Biochemist: The target is a bacterial transcriptional regulator of the BolA protein family, with this sequence: MAMTIEEIEQFIITAVPDAKIEVTDMGGDGEHYSAVVTAASFKGLSRLAQHRLVYDAFGGRMGEELHALKLTTRIAE

The starting antibody Fv, numbered sequentially along each chain, is: VH: QVQLVQSGAEVKKPGSSVKVSCKASGGRFDFASSGWVRQAPGQGLEWVGSVFLLSDSTNYARKFQGRVTITADKSSNIAYMELTSLRFEDTAVYYCARDNSGYGSDDDDDDHDGMDVWGQGTTVTVSS VL: QSALTQPPSASGSPGQSVTISCTGTYNDSDEYLFESWYQQHAGKVPKLMIFEENNRPSGVPDRFSGSKSGNTASLTVSGLQAEDEADYYCSSLDIPRGRIVFGGGTKLTVL

The predicted pose of the binder on its target:
């Protein structure tokens, strides 16, 4: 069962409560998403750590209920 | 600078459990992943699992799912790997490592991605 | 996929160069795969030699170099010395899934 945009946003905001999140269903297929996640709590973290923090929000659902997620992270001021 | 010192060798019977400890000293452990890798006699390296301390997530290799638990106590700088329902093929040296892969390591001049600091290894022998 | 294939052995004479391959470093999220190489002398713990495809940690000689082309990562050891005789493992990190895999290892012999 594929995740909806709303479910993806909810997982991310639970893990990164200060995030501003923009999720796009890239093919309209419910399988391939992209997300832009902007948060002040990313300050001081490498890009790799920012990505791990977001991906870990899905609790192992990557490649399962959430088939593909292209991720961009940004530091909020 | 960071050193990882593991608990001593264990001899275990099939069906029992083992818990290996890994204590970090001389540096920071609270920003690192605790990665665990084993090596059976005459065999290659095999990733068992990791804990990512920033998010408190754990990831395990599929073959160990359900039998392994990896934890870390940031306040004591000790990580643990527990493997249950031991089999003869679990006989191996178990290494802990600082796994900076996927971390925002705070820069120390020597911090690198990947498993850059390794414990001395803990031999676990499963024998009847 | 996620399986990593290395040749089981490689050899060279002192002063020569040897390249060890690691194939299968591609997956669906390959923009987030980081390849690493580890050296292990007999009876010793592994040592990180290359991270993020082609970077050397401090203290690793510049005669060790890494590269990647398509789904194949390569470790090149130039100017072979007797002390380079060891087992070499490639590794790949799947960042979205938080999973690591090692290649089967390559025994490098210096003749």

Structural biologist: Every structure here is computed, and the effect of each swap is inferred from how a prediction rates the interface, not from measurement.

Biochemist: What happens with aspartate in place of H:Asn59, together with tyrosine in place of L:Arg97?

Structural biologist: That variant underperforms the start by a wide margin in silico. H:Asn59, in CDR-H2, originally grazes the target's Arg52, and L:Arg97, in CDR-L3, rests against its Met62. With both swaps there is no reliable pose, so I can't say which does the damage.

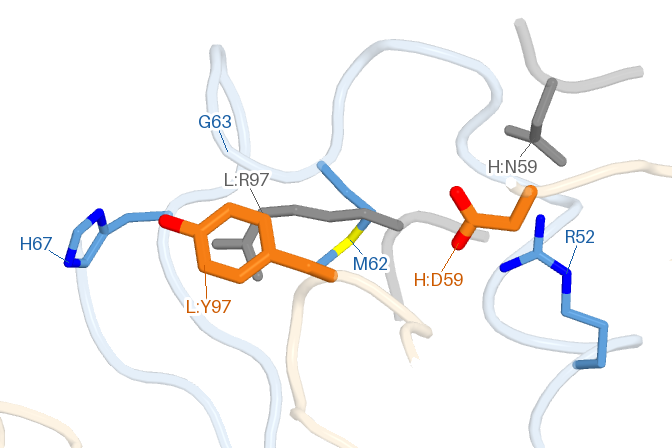
Aspartate in place of H:Asn59 and tyrosine in place of L:Arg97 near the target's Arg52, Met62, Gly63 and His67, with old side chains gray, new ones orange and target residues blue. Throughout, dashed lines are the polar contacts of just the one model drawn; the description keeps to bonds found in a majority of the models.

Biochemist: And methionine in place of H:Asp113, in CDR-H3?

Structural biologist: It performs about level with the start. The aspartate lies against the target's Leu48, which might seem to invite a hydrophobic replacement, but methionine finds no lasting contact. Elsewhere, H:Phe52 picks up the target's Leu53, while H:Ser55 and L:Tyr32 lose hydrogen bonds.

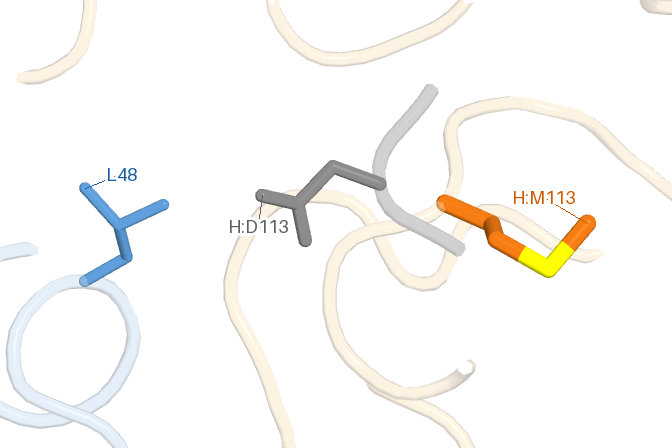
Methionine in place of H:Asp113, beside the target's Leu48.

Biochemist: What about aspartate in place of H:Phe52, in CDR-H2?

Structural biologist: It underperforms badly in silico. The phenylalanine packs against the target's helical Arg52, and without it the binder has no dependable placement. Although aspartate offers the opposite charge, I infer that this spot needs a broad surface for the arginine to lie against.

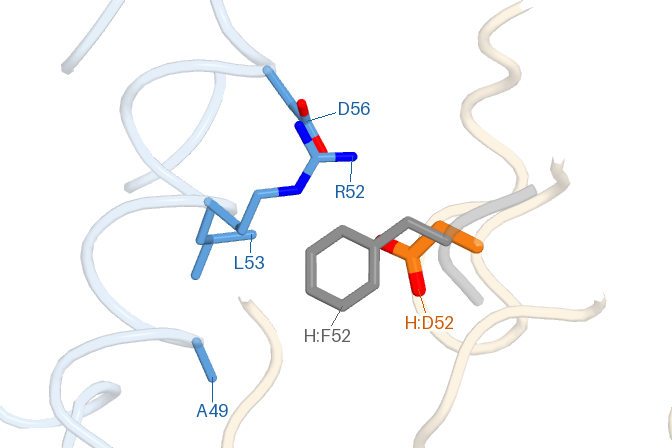
Aspartate in place of H:Phe52, laid onto the earlier pose, with the target's Ala49, Arg52, Leu53 and Asp56.

Biochemist: Suppose we have leucine in place of H:Phe52 and arginine in place of L:Pro96?

Structural biologist: The pair underperforms the start, still the current lead. It removes both the ring on the target's Arg52 and the CDR-L3 proline nestled against its Tyr55 and Met62. Either loss could matter, and the resulting pose is too uncertain to separate them.

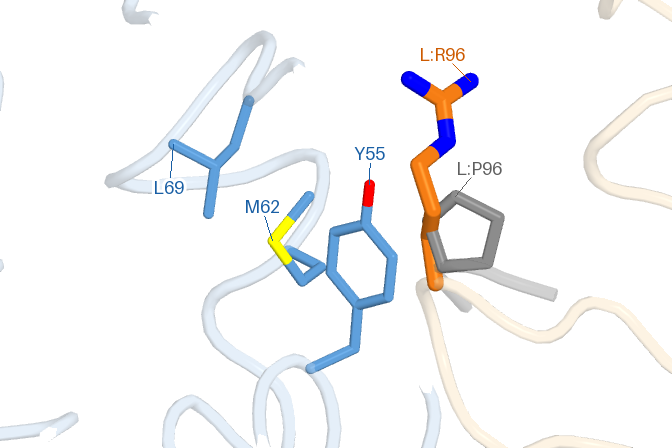
Arginine in place of L:Pro96, near the target's Tyr55, Met62 and Leu69.

Biochemist: How does arginine in place of H:Tyr103 fare?

Structural biologist: There is no real change in silico. Both side chains only brush the target's Ser46, so this CDR-H3 position seems to contribute little in the starting pose.

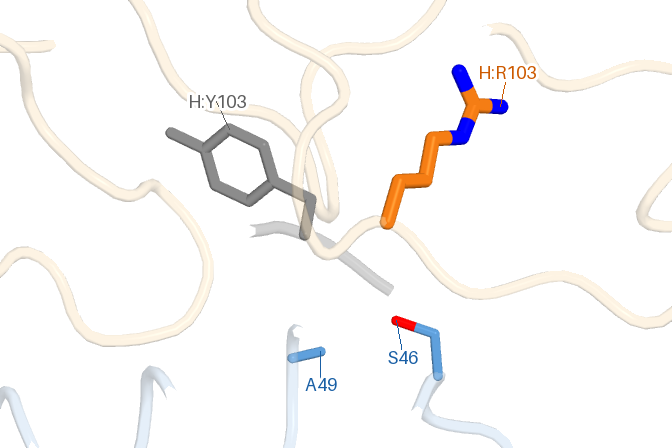
Arginine in place of H:Tyr103, near the target's Ser46 and Ala49.

Biochemist: And tyrosine in place of L:Asp28, in CDR-L1?

Structural biologist: The variant keeps pace with the current lead. The aspartate has only a glancing contact with the target's His67, and tyrosine settles on nothing, so little is lost or gained.

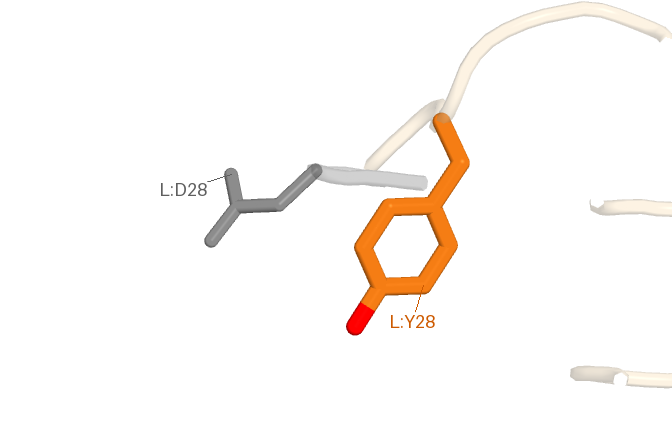
Tyrosine in place of L:Asp28, with the old binder laid onto the new pose and no target residue close enough to draw.

Biochemist: What does histidine in place of H:Asn59 do?

Structural biologist: It outperforms the start in silico and becomes the current lead. Where asparagine skims the target's Arg52, histidine hydrogen-bonds to its Asp56, and H:Asp99 also gains a salt bridge with that arginine. A ring that donates a hydrogen bond plausibly suits the target's carboxylate. The earlier aspartate here could have repelled it, though that swap had a partner.

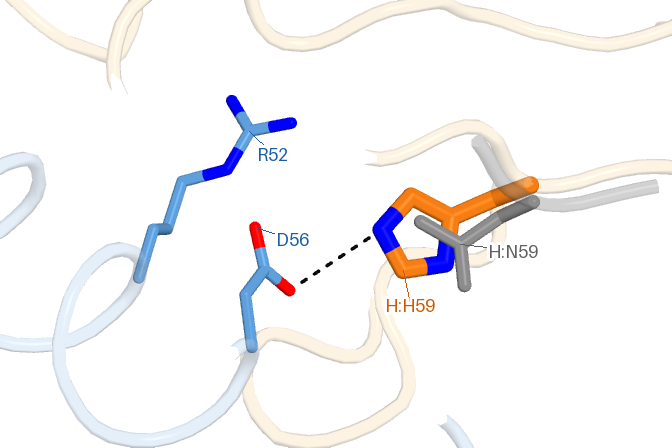
Histidine in place of H:Asn59, with the target's Arg52 and Asp56.

Biochemist: What about tyrosine in place of L:Phe34, in CDR-L1?

Structural biologist: This variant outperforms the current lead and takes over, keeping H:His59. Phenylalanine hardly reaches the target's Leu48, whereas tyrosine packs against it. The only chemical difference is a hydroxyl, which may help seat the ring closer to that helix.

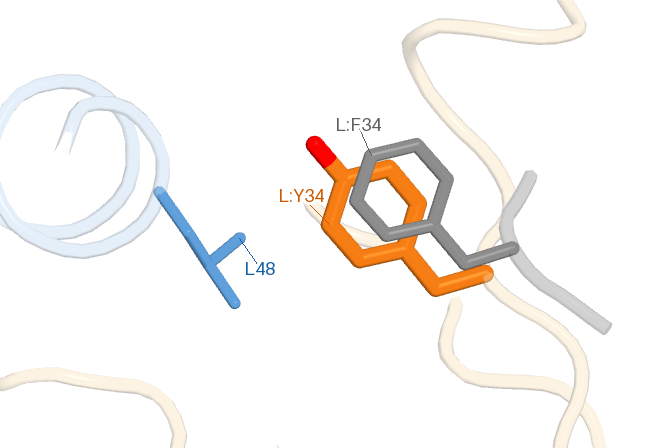
Tyrosine in place of L:Phe34, beside the target's Leu48.

Biochemist: And leucine in place of H:Ser101, along with glutamate in place of L:Tyr32?

Structural biologist: Together they outperform the current lead in silico, and both are carried forward. In CDR-H3, the serine's hydrogen bond to the target's Arg52 gives way to one from the leucine's backbone to its Ser46. In CDR-L1, the tyrosine has been only skimming the target's Tyr55 and residues Leu69 to Leu71. Glutamate instead forms a salt bridge with the target's Arg47, and both hydrogen-bonds to and packs against its His51.

The pose shifts too. H:Phe31 gains the target's Leu45, L:Ile95 its Arg52 and L:Arg97 the backbone of its His67, while H:Gly102 lets go of its Ser46 and L:Pro96 of its Met62. An acid suits that basic patch, but neither swap can take the credit alone.

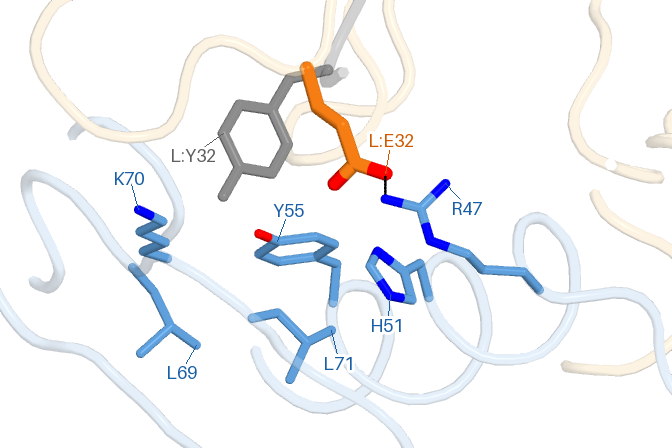
Glutamate in place of L:Tyr32, with the target's Arg47, His51, Tyr55, Leu69, Lys70 and Leu71.

Biochemist: What comes of aspartate in place of L:Glu32?

Structural biologist: It underperforms the current lead. The salt bridge to the target's Arg47 and the hydrogen bond to its His51 survive, but the packing on that histidine goes. L:Ile95 also loses the target's Leu48, although L:Glu31 gains its Lys70. Charge alone seems insufficient, and glutamate's extra methylene probably makes the closer fit.

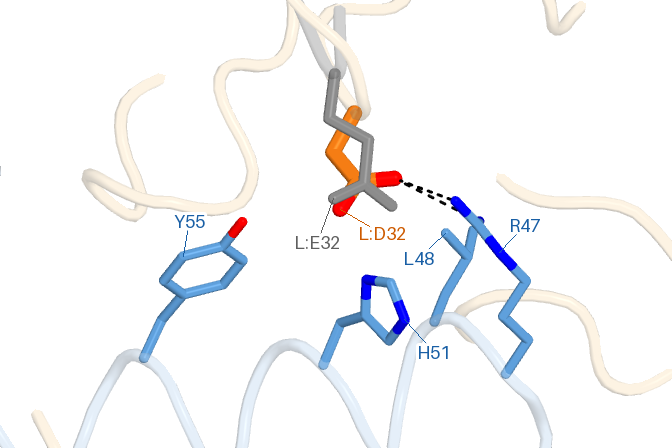
Aspartate in place of L:Glu32, with the target's Arg47, Leu48, His51 and Tyr55.

Biochemist: How about leucine in place of H:Phe29, with valine in place of L:Ile95?

Structural biologist: In silico it is a draw, so the current lead stays. Neither residue at the CDR-H1 position holds on to the target. Valine, branched and hydrophobic like isoleucine, covers the same Leu48, Arg52 and Tyr55 on the target. L:Arg97 loses its hydrogen bond to the target's His67 backbone at no evident net cost.

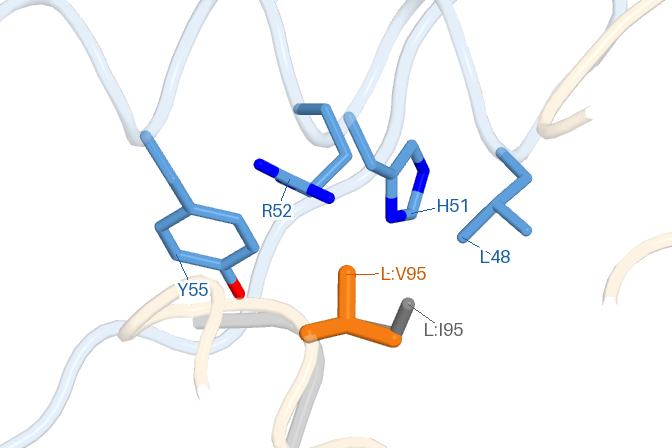
Valine in place of L:Ile95, with the target's Leu48, His51, Arg52 and Tyr55.

Biochemist: And aspartate in place of H:Ser105?

Structural biologist: It neither outperforms nor underperforms the current lead. This CDR-H3 position makes no stable contact either way, so the new charge has no target partner. H:Phe52 adds a contact with the target's Leu53, without apparent benefit.

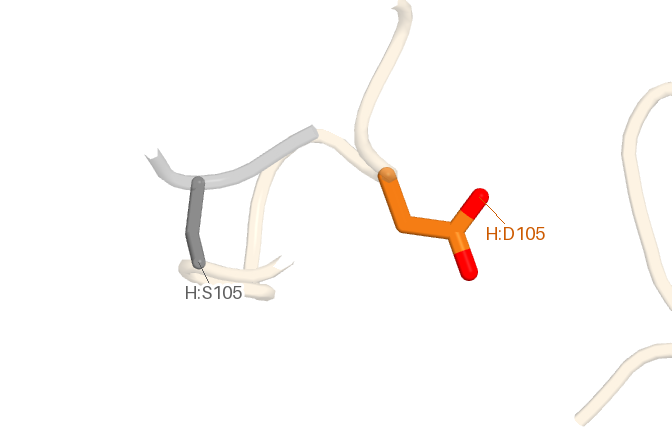
Aspartate in place of H:Ser105, with the old binder laid onto the new pose and no target residue near enough to show.

Biochemist: What happens with tyrosine in place of H:Asp113?

Structural biologist: The result matches the current lead. Tyrosine packs on the target's Leu48, which the aspartate now only grazes, but H:Tyr103 loses its Leu45. Those changes may cancel. With methionine also neutral, the position looks tolerant.

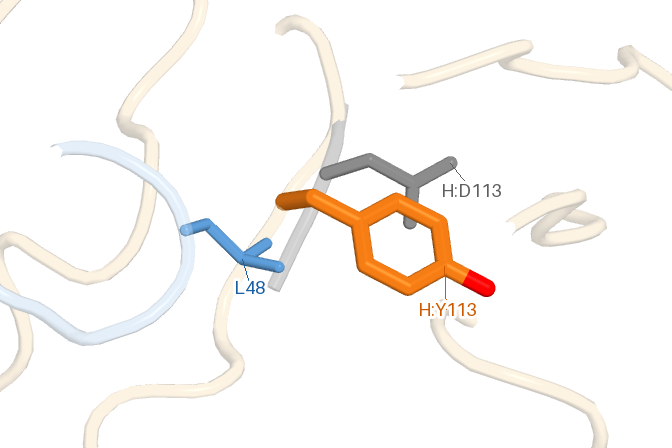
Tyrosine in place of H:Asp113, beside the target's Leu48.

Biochemist: And tyrosine in place of H:Ser33, in CDR-H1?

Structural biologist: That one underperforms in silico. Serine has no persistent target contact, and tyrosine only just reaches the target's Arg52. L:Ile95 gains a backbone hydrogen bond to that arginine, but H:Phe31 comes off the target's Leu45. I suspect the added bulk disturbs neighbouring packing.

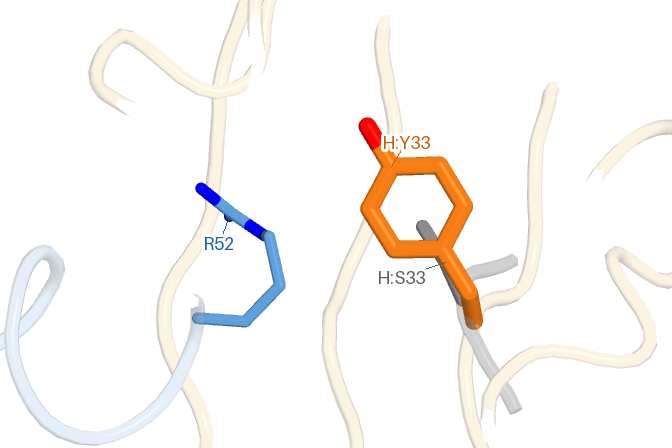
Tyrosine in place of H:Ser33, near the target's Arg52.

Biochemist: What does aspartate in place of L:Pro96 give?

Structural biologist: It underperforms the current lead by a long way. Proline packs on the target's Tyr55. Aspartate keeps that contact, adds a hydrogen bond to it and reaches the target's Met62, while L:Ile95 gains a backbone hydrogen bond to its Arg52. However, L:Glu32 loses its hold on the target's His51, and L:Ile95 slips off its Leu48. Proline's rigidity may organize the loop, and a charge may be costly on this largely nonpolar surface. Both ideas also fit the earlier paired arginine swap.

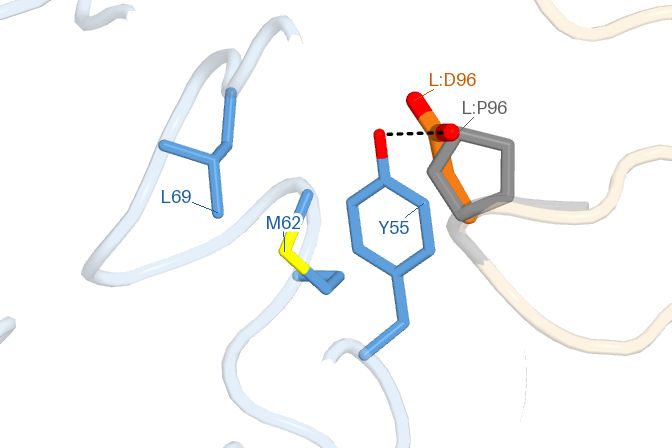
Aspartate in place of L:Pro96, with the target's Tyr55, Met62 and Leu69.

Biochemist: What about arginine in place of H:Ser33, plus glycine in place of H:Ser55?

Structural biologist: The combination underperforms heavily in silico. The new arginine brings a positive charge close to the target's Arg52, and glycine gives up the serine's hydrogen bond to its Asp56. The pose moves, with H:Phe31 and H:Leu54 leaving the target's Leu45, H:Phe52 trading its Ala49 for Leu53 and Asp56, and H:His59 meeting its Gly59. Repulsion, crowding and the missing bond could all contribute.

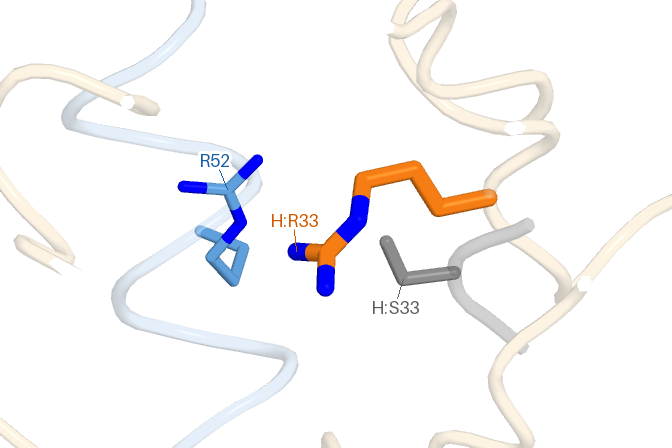
Arginine in place of H:Ser33, near the target's Arg52.

Biochemist: And tyrosine in place of H:Phe52?

Structural biologist: It performs on a par with the current lead, which stays. Tyrosine keeps the packing on the target's Arg52 but loses its Ala49. H:Ser55 gains the target's Leu53, and L:Ile95 exchanges packing on that arginine for a backbone hydrogen bond. Set beside the aspartate and the paired leucine swap, this suggests that the aromatic ring is what matters.

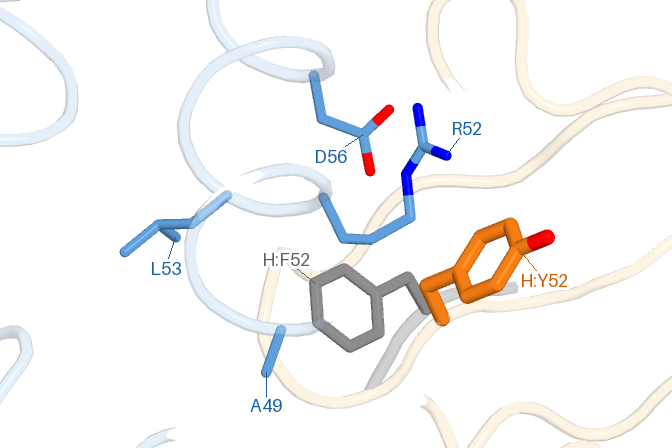
Tyrosine in place of H:Phe52, with the target's Ala49, Arg52, Leu53 and Asp56.

Biochemist: Which design comes out best overall?

Structural biologist: The one carrying H:His59, H:Leu101, L:Glu32 and L:Tyr34. It far outperforms the start in silico, with a confidently predicted interface. Its sequence is: VH: QVQLVQSGAEVKKPGSSVKVSCKASGGRFDFASSGWVRQAPGQGLEWVGSVFLLSDSTHYARKFQGRVTITADKSSNIAYMELTSLRFEDTAVYYCARDNLGYGSDDDDDDHDGMDVWGQGTTVTVSS VL: QSALTQPPSASGSPGQSVTISCTGTYNDSDEELYESWYQQHAGKVPKLMIFEENNRPSGVPDRFSGSKSGNTASLTVSGLQAEDEADYYCSSLDIPRGRIVFGGGTKLTVL

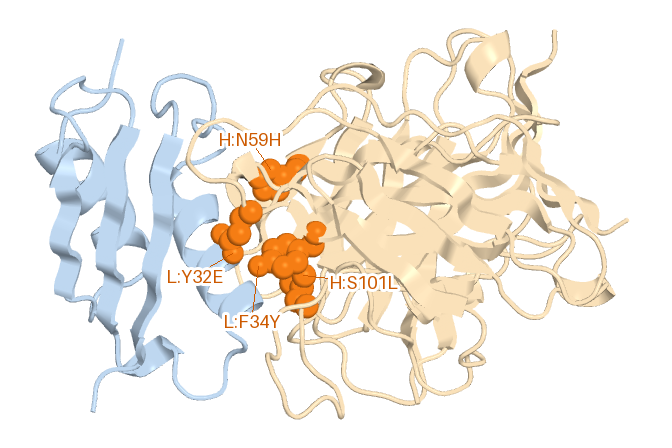
The whole final complex, with the target pale blue, the binder pale orange and the side chains that differ from the start as orange spheres.

Biochemist: So what does this target want from a binder?

Structural biologist: The predictions favor covering its helical face from Arg47 to Asp56, along with the adjoining loops. That means an aromatic ring at H:52 against the target's Arg52, and hydrogen-bond donors, H:His59 and H:Ser55, at its Asp56. The target's Arg47 and His51 suit an acid with the length of L:Glu32, and in the final model L:Tyr34 also hydrogen-bonds to that arginine.

Nonpolar side chains supply the packing, with H:Phe31 and H:Leu54 on the target's Leu45, isoleucine or valine at L:95 across its Leu48, Arg52 and Tyr55, and L:Pro96 on that tyrosine. At the edges, H:Leu101 and H:Tyr103 engage the target's loop around Ser46, while L:Asp28 and L:Arg97 hydrogen-bond to its His67, though these contacts aren't shown to be essential.

The predictions argue against losing the ring at H:52, shortening L:Glu32, putting a charge at L:96, or placing a bulky or positive side chain at H:33. They also give no reward for an added contact, such as one from H:113, when packing is lost elsewhere.